Designing a minibinder against a conserved crenarchaeal protein

The target is a conserved crenarchaeal protein from Sulfolobus acidocaldarius, or possibly one domain of it. The binding site lies on its β-strands.

Target sequence: MSQLYLSQILKLEEKGVRMSEKVKPIYASGVFTFSRNGKVTQYTIFYYEDPENYYASLNKSSLDLELKNIKSNLQYFLDQETILINGEKSRARVIWAKLGLIKVDLPFVEFIITFRGRLRRGSNEYVNYYEEEEAEYPYEVTWVMPGRILDIKIHGQVTINKNIVYVKVNRGTKVGGEEKITFFI

Starting design, a helical minibinder of 67 residues: SRRQRLMRRFIRNAENADKWTPRKQERFLLVVHNNFPPLFDFILEKLEEDPNISLLEILEEYAKRIQ

Co-folded model of the target and the binder:
């Protein structure tokens, strides 16, 4: 998933809500859970620094509008990626979003994202194509696969433990293009 | 039943869910996914239908349905 989304999902003002110019992304984490029936759920958290407390100052109606815009913006960027499961295209859908505060200058946005594919006994392949970029902030991703990991091609520092793939990406890492996980069920 | 006991535990644990960190929310969803897949699917369905519904409300509704 492209790192450009963290900053850009806040910057799209076509929906009439002015974003704070000083709100900056600082970290992200994501967990993909693959079910044996082919449903994939991604839980993603984006963290920001907000030194002027822009998000802490929003009232309820402005916050609700901001969340709708943020959810739509993420969906737009996800639609630019290609997800293949066993060679068949799958569309990621943002089904839920929430904005919260760790503290007044440290907001976060949570997403639940789903997609689906056809899995089979034996070897299976998950592929994600997205724009090549340099990571502007560190992030981590966990994949919980429904079977044994056979092969992996993902940018970053990769650790595999049974059916779980952990990836840490440092600021400055070149990411994007093709990422792939091959697994056996 | 085992499912009813598990639901009571989830509800008790989620009484403060509105104050959870994102990490604790993530861990709770993983536990539900791994241990009670029908509940996990129900949670996602409810969140998509009503983005403002609380986790506690979802859990309480599911507990009533399986009684």
């Amino acid at each position: 998933m492209s790192q450009l989304y963290l900053s850009q999902i806040l910057k799209l003002e076509e929906k009439g809500v002015r974003m704070s110019e000083k709100v900056k992304p600082i970290y992200a984490s994501g967990v993909f859970t693959f079910s044996r029936n082919g449903k994939v759920t991604q839980y993603t958290i984006f963290y920001y620094e907000d030194p002027e407390n822009y998000y802490a100052s929003l009232n309820k109606s402005s916050l609700d509008l901001e969340l709708k815009n943020i959810k739509s913006n993420l969906q737009y960027f996800l639609d630019q990626e290609t997800i293949l499961i066993n060679g068949e295209k799958s569309r990621a859908r943002v089904i839920w979003a929430k904005l919260g505060l760790i503290k007044v200058d440290l907001p976060f946005v949570e997403f639940i994202i789903t997609f689906r594919g056809r899995l089979r006994r034996g070897s299976n392949e998950y592929v994600n194509y997205y724009e090549e970029e340099e990571a502007e902030y560190p992030y981590e991703v966990t994949w919980v696969m429904p079977g044994r990991i056979l092969d992996i091609k993902i940018h970053g520092q990769v650790t595999i433990n049974k059916n779980i793939v952990y990836v840490k990406v440092n600021r400055g890492t070149k990411v994007g293009g093709e990422e792939k996980i091959t697994f056996f069920i | 039943s085992r499912r009813q006991r598990l639901m009571r535990r989830f509800i008790r644990n989620a009484e403060n869910a509105d104050k959870w960190t994102p990490r604790k929310q993530e861990r709770f969803l993983l536990v539900v996914h791994n241990n009670f897949p029908p509940l996990f699917d129900f949670i996602l369905e409810k969140l998509e239908e009503d983005p403002n519904i609380s986790l506690l409300e979802i859990l309480e509704e599911y507990a009533k349905r399986i009684q």

The binder meets the site mainly through its second and third helices. All structures and effects described here come from computation, and none from experiment. Each design is made from the working design, the best so far, and compared with it. Edits are always to the binder and carry forward only when they improve the prediction.

Problem: Is the Q25A, L44G variant predicted to be the better binder here?

Solution: No, it is predicted to be far worse, and no reliable complex emerges. In the starting design, Gln25 on helix 2 hydrogen-bonds to the target's Tyr43, while Leu44 on helix 3 rests against its Thr41, Ile95 and Ile112. Alanine cannot make that bond, and glycine removes the nonpolar side chain and tends to weaken helices. Either edit could be responsible.

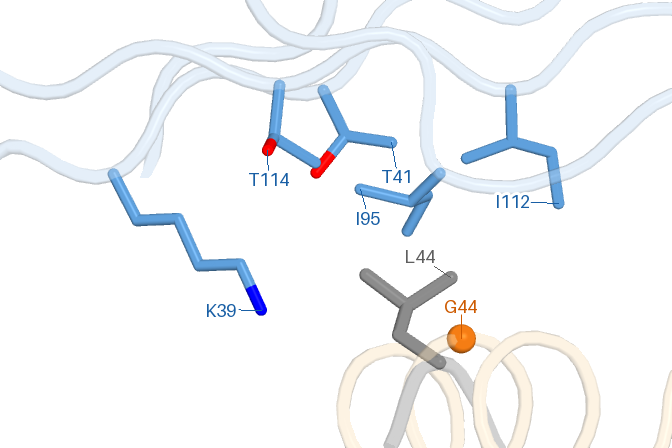
The L44G edit near the target's Thr41, Ile95 and Ile112, with the old side chain in gray, the new residue in orange and target residues in blue. Only one of the repeated predictions is pictured each time, with dashes for its possible hydrogen bonds; a bond that most other predictions lack is treated as absent in the text.

Problem: With E26D and L47F, is the binder expected to hold onto the target as well as before?

Solution: No, its predicted hold is far poorer, with no dependable placement on the target. Glu26 on helix 2 originally lies against the target's Val31 and Tyr43, and Leu47 on helix 3 touches its Trp96. One edit shortens a side chain and the other adds a rigid ring, but this design cannot separate their effects.

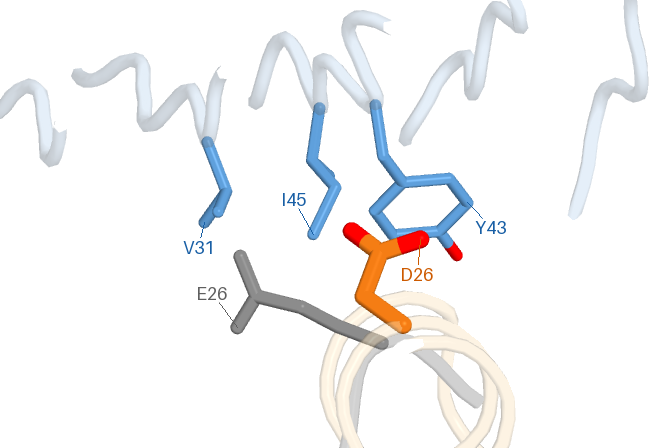
E26D, overlaid on the earlier pose, beside the target's Val31, Tyr43 and Ile45.

Problem: How does predicted binding shift, if at all, with R23D and L29Q?

Solution: It shifts sharply downward, and the binder's position becomes uncertain. Both edits are on helix 2. Arg23 forms a salt bridge with the target's Glu140, which aspartate would be expected to repel. Leu29 covers part of the target's Tyr43, a job less suited to polar glutamine. Both are plausible causes.

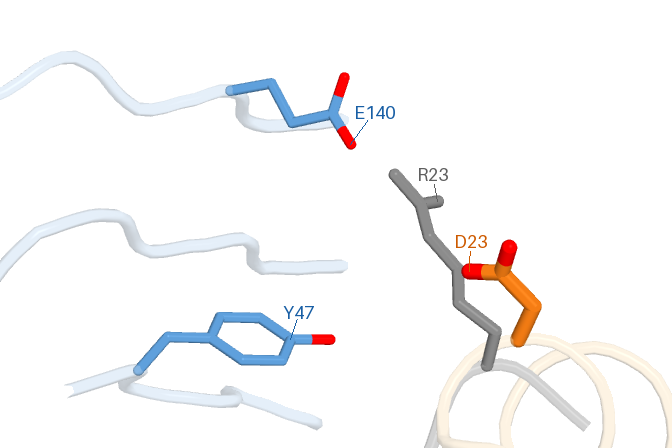
R23D, overlaid on the earlier pose, near the target's Tyr47 and Glu140.

Problem: Is the E57D variant predicted to bind better?

Solution: No, the prediction is comparable. Position 57 is on helix 4, and neither acid makes lasting contact with the target, so the interface probably has little reason to respond.

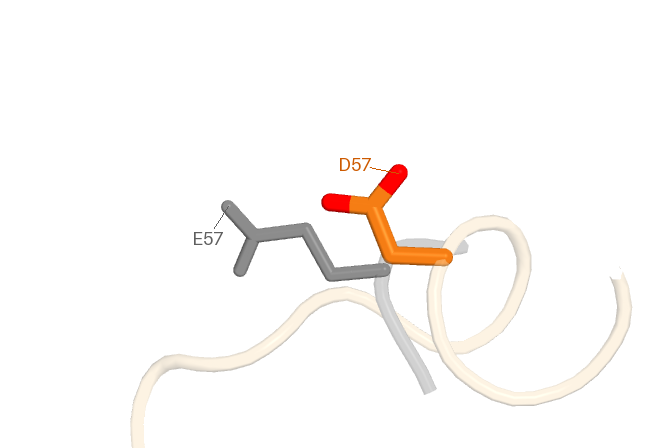
The E57D edit, with no target residue near enough to be drawn.

Problem: Is the H33S, P51L variant expected to keep its hold on the target?

Solution: No, it is predicted to hold far less well, and no convincing complex forms. His33 on helix 2 leans on the target's Thr33 and hydrogen-bonds to its Ser35. Pro51, in a loop, makes a backbone hydrogen bond to the target's Trp96. Serine gives up the ring's surface, and leucine may alter the loop, so the blame cannot be assigned.

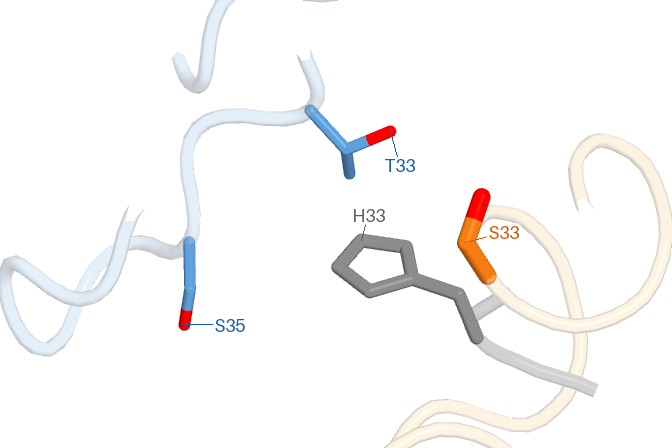
H33S beside the target's Thr33 and Ser35.

Problem: Which way, if any, does predicted binding move with E26D alone?

Solution: It moves far downward, again without a trustworthy pose. This edit is therefore enough to account for the earlier result with L47F. Aspartate keeps the charge of Glu26 but is one carbon shorter. It likely loses packing against the target's Val31 and Tyr43 while drawing the charge into a less favorable spot.

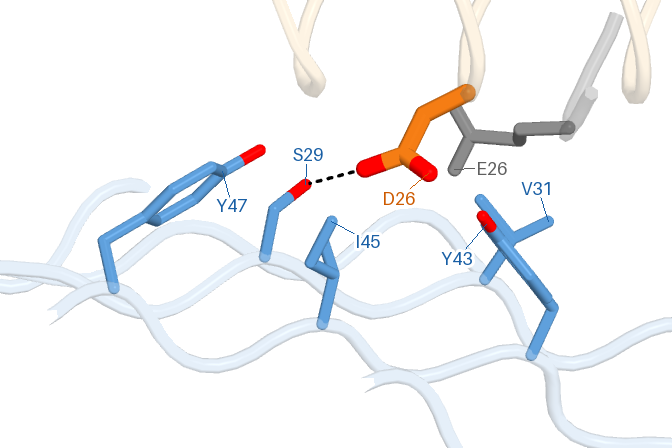
E26D among the target's Ser29, Val31, Tyr43, Ile45 and Tyr47.

Problem: Is the Q25L, E61Q variant predicted to be the better binder?

Solution: Yes, it is predicted to be better and becomes the working design. Leu25 trades glutamine's hydrogen bond to the target's Tyr43 for packing against that residue, and leucine suits an aromatic surface. Position 61 on helix 4 has no steady contact before or after. Q25L is the likelier contributor, although neither edit is tested alone.

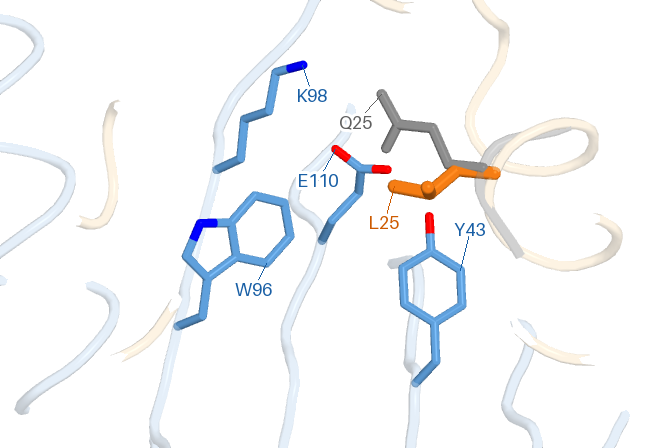
Q25L near the target's Tyr43, Trp96, Lys98 and Glu110.

Problem: Does the L44Y variant hold on as well as before in the prediction?

Solution: No, it is predicted to hold far less well. Tyr44 touches the target's Thr41 and Ile112, just as leucine does. Elsewhere, the binder's Phe40 gains contact with the target's Thr33, and its Asp41 loses a salt bridge to the target's Lys39. These changes hardly explain so large a drop, but they suggest that the bulky ring nudges helix 3 out of place.

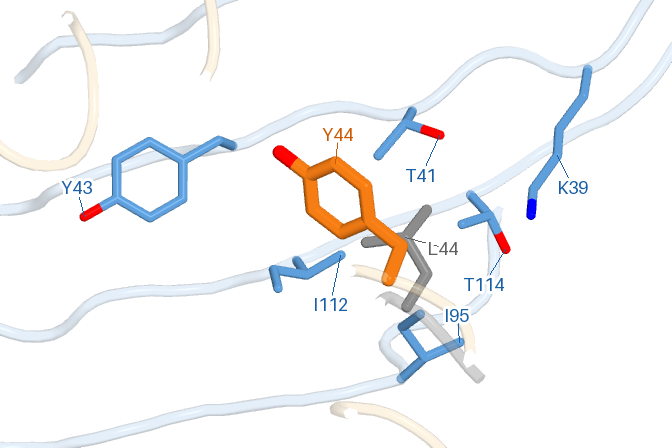
L44Y near the target's Lys39, Thr41, Ile95 and Ile112.

Problem: How does H33F shift predicted binding, if at all?

Solution: It shifts upward, and the edit joins the working design. Histidine's hydrogen bond to the target's Ser35 is gone, but Phe33 lies against both Thr33 and Ser35 of the target. Covering these small side chains with a nonpolar ring appears to be worth more than the bond.

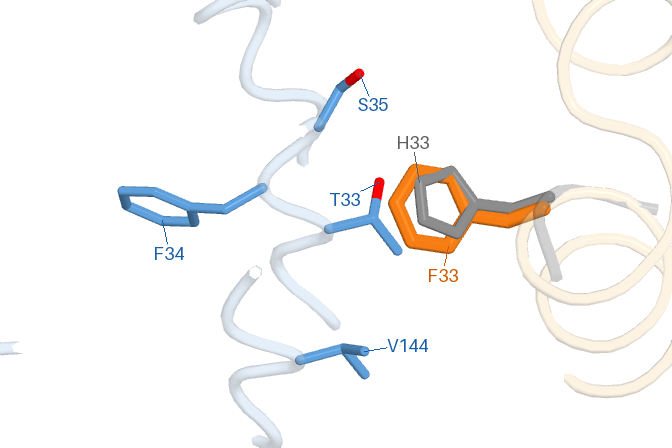
H33F beside the target's Thr33, Phe34, Ser35 and Val144.

Problem: Is the L25R variant predicted to bind better?

Solution: No, it is predicted to be comparable, so leucine stays. Arg25 leaves the target's Tyr43, runs alongside its Lys98 and forms a salt bridge with its Glu110. The binder's Pro22 also picks up the target's Tyr47 and Ile102. These gains may simply balance the lost packing and the cost of approaching a positive lysine.

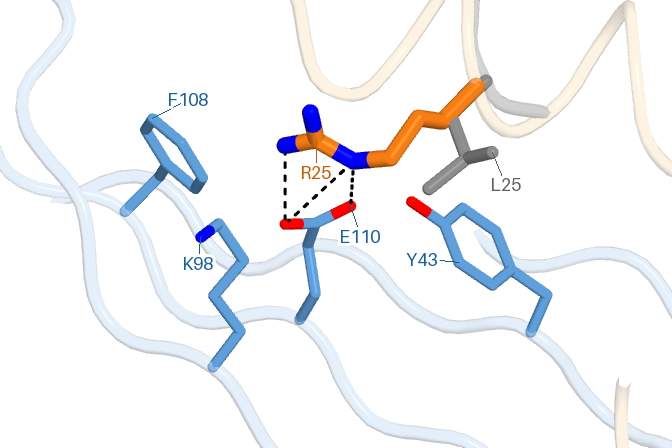
L25R near the target's Tyr43, Lys98, Phe108 and Glu110.

Problem: Is the P51M variant expected to hold onto the target as well as before?

Solution: Yes, about as well in the prediction, and proline stays. Met51 keeps the backbone hydrogen bond to the target's Trp96 and adds packing on its Trp96 and Ala97. The bond evidently does not require proline, and the extra contact brings no clear benefit.

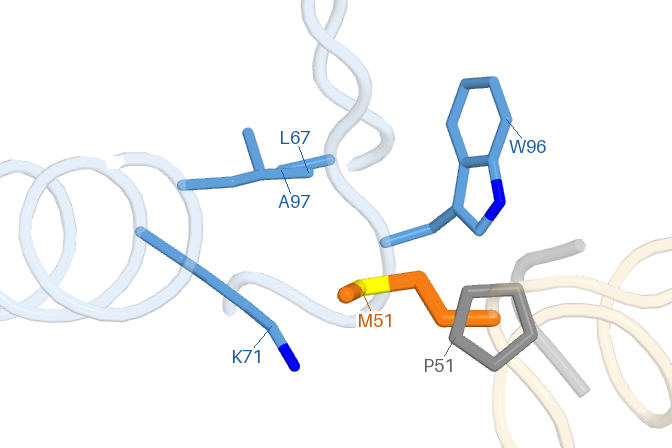
P51M near the target's Leu67, Lys71, Trp96 and Ala97.

Problem: What happens to predicted binding with F40T and D41Y?

Solution: It falls steeply. On helix 3, Phe40 rests on the target's Thr41, which the smaller threonine only grazes. Tyr41 replaces the salt bridge to the target's Lys39 with packing on that lysine and a hydrogen bond to its Asn37. Helix 2 changes too: Pro22 loses its bond to the target's Tyr43 and its contact with Glu110, and Phe33 leaves the target's Ser35. New contacts by the binder's Pro22 and Glu26 do not compensate. Losing the Phe40 ring may loosen the fit, but the two edits are not separated.

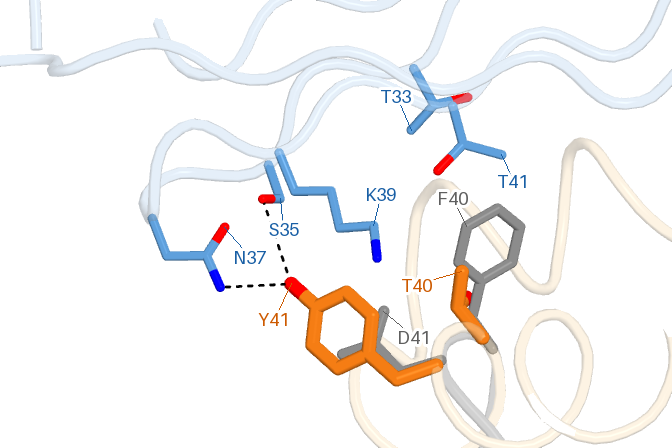
F40T and D41Y near the target's Thr33, Ser35, Asn37, Lys39 and Thr41.

Problem: Is the L47V variant predicted to be the better binder here?

Solution: No, it is predicted to be comparable and is not kept. Valine still reaches the target's Trp96, so a smaller aliphatic residue seems sufficient. The salt bridge from the binder's Asp41 to the target's Lys39 disappears at no evident cost, suggesting that it matters little.

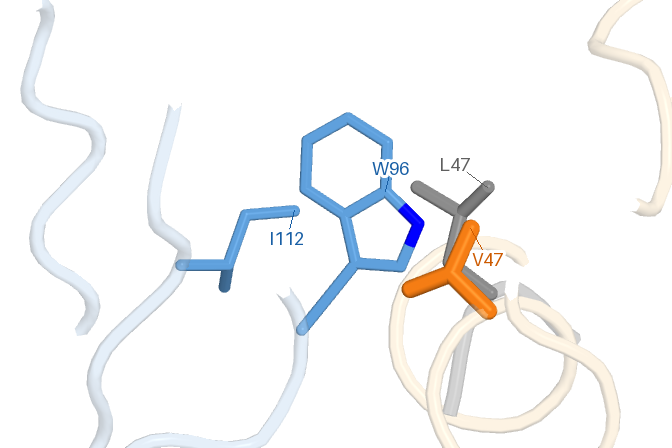
L47V beside the target's Trp96 and Ile112.

Problem: With P51F, is the binder expected to hold on as well as before?

Solution: No, it is predicted to hold less well. Phe51 preserves the backbone bond to the target's Trp96 and touches its Lys71, Trp96 and Ala97. The contacts alone do not explain the decline. Perhaps this loop accommodates a large rigid ring less easily than compact proline or flexible methionine.

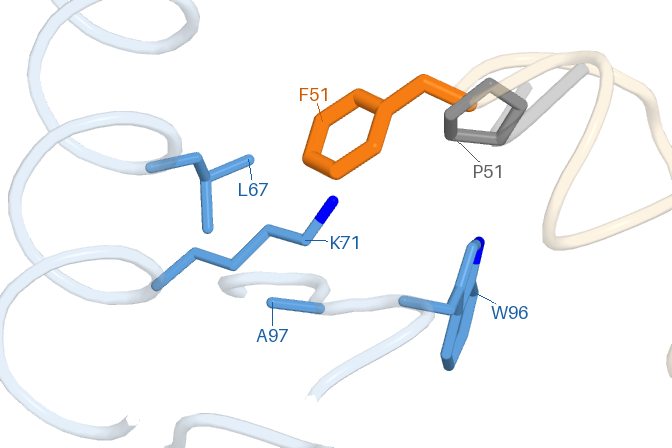
P51F near the target's Leu67, Lys71, Trp96 and Ala97.

Problem: How does predicted binding shift, if at all, with L25R and E26Q?

Solution: It shifts upward, and both edits enter the working design. Arg25 again leaves the target's Tyr43 to pair with its Glu110, despite lying near the like charge of its Lys98. Gln26 keeps glutamate's packing on the target's Val31 and Tyr43 and adds Ile45. It also hydrogen-bonds to the target's Ser29 and to the backbone at Ser29 and Tyr43. The binder's Arg23 gains a bond to Ser29, while its Pro22 gains the target's Tyr47 and Ile102 but loses the backbone bond to Tyr43.

Since L25R alone makes little difference, the gain points to E26Q, at least alongside Arg25. Glutamine has glutamate's reach without its charge, and it can donate hydrogen bonds as well as accept them.

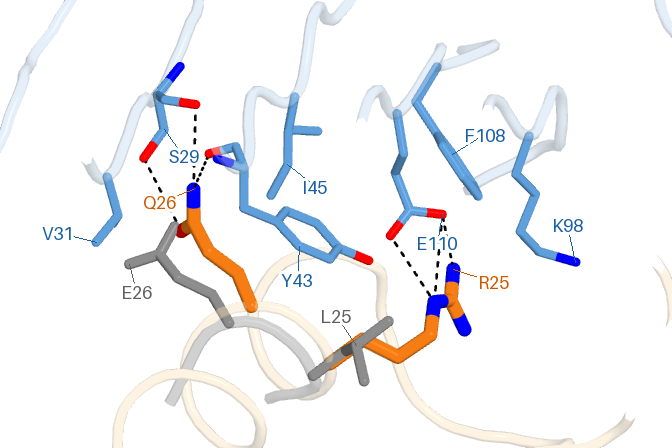
L25R and E26Q among the target's Ser29, Val31, Tyr43, Ile45, Lys98 and Glu110.

Problem: Is the L29R, L47F variant predicted to bind better?

Solution: No, it is predicted to be far worse. Arg29 still touches the target's Tyr43 and also reaches its Ile112, while Phe47 stays on its Trp96. The binder's Arg23 loses its bond to the target's Ser29. A charge against nonpolar surface could be costly, as could extra bulk at position 47, but neither edit is isolated.

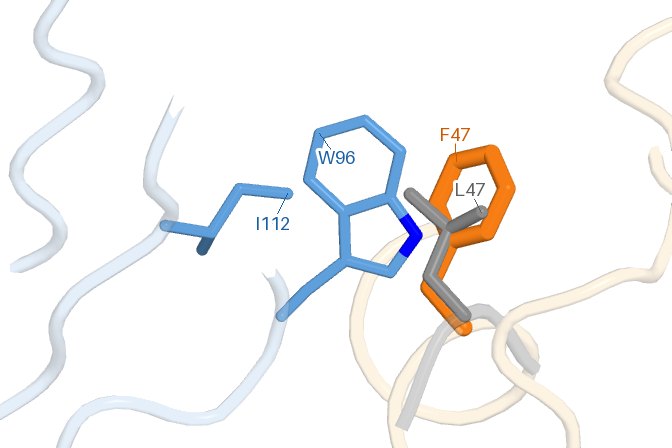
L47F beside the target's Trp96 and Ile112.

Problem: Is the Q26L variant expected to hold onto the target as well as before?

Solution: No, its predicted hold is weaker, so glutamine stays. Leu26 still packs on the target's Val31 and Tyr43 but loses Ile45 and all of glutamine's hydrogen bonds. The bond from the binder's Arg23 to the target's Ser29 also goes. Packing alone appears to meet only part of this position's needs.

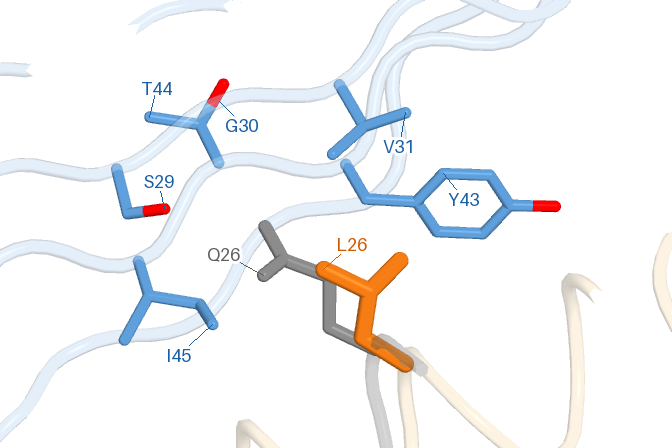
Q26L among the target's Ser29, Val31, Tyr43 and Ile45.

The best design overall is the one made by L25R and E26Q. It differs from the start by Q25R, E26Q, H33F and E61Q, and it is predicted to bind far better, with a confidently modelled interface.

Final sequence: SRRQRLMRRFIRNAENADKWTPRKRQRFLLVVFNNFPPLFDFILEKLEEDPNISLLEILEQYAKRIQ

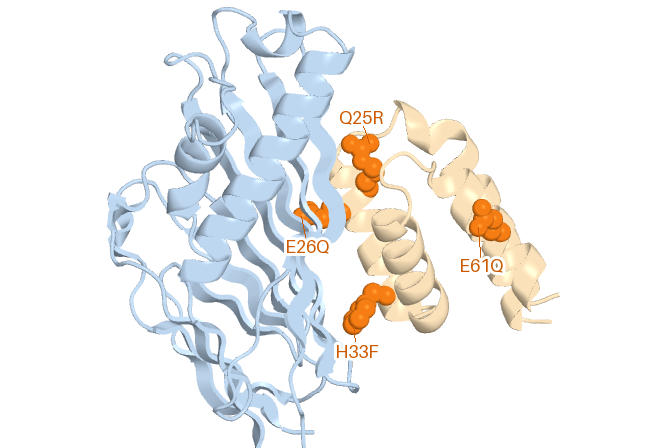
The whole final complex, with the target in pale blue, the binder in pale orange and the changed side chains as orange spheres.

For this target, the predictions favor two helices covering the strands, with polar groups placed where they have partners. On helix 2, the clearest preferences are glutamine at 26, long and neutral enough to pack while bonding to the target's Ser29 and backbone, and phenylalanine at 33, over the target's Thr33 to Ser35. Position 25 accepts leucine against the target's Tyr43 or arginine toward its Glu110. On helix 3, the predictions favor leucine at 44, against the target's Thr41 and Ile112, and leucine or valine at 47, against its Trp96. Proline or methionine serves at 51.

The modelled interface also uses the binder's Pro22, Leu29, Leu30 and Phe40 for packing, and its Arg23 and Glu48 for salt bridges to the target's Glu140 and Arg93, although none is tested alone. The predictions argue against aspartate or leucine at 26, tyrosine at 44 and phenylalanine at 51. Less certainly, because the evidence comes from paired edits, they discourage an acid at 23, polar residues at 29, small residues at 33, 40 and 44, and a ring at 47.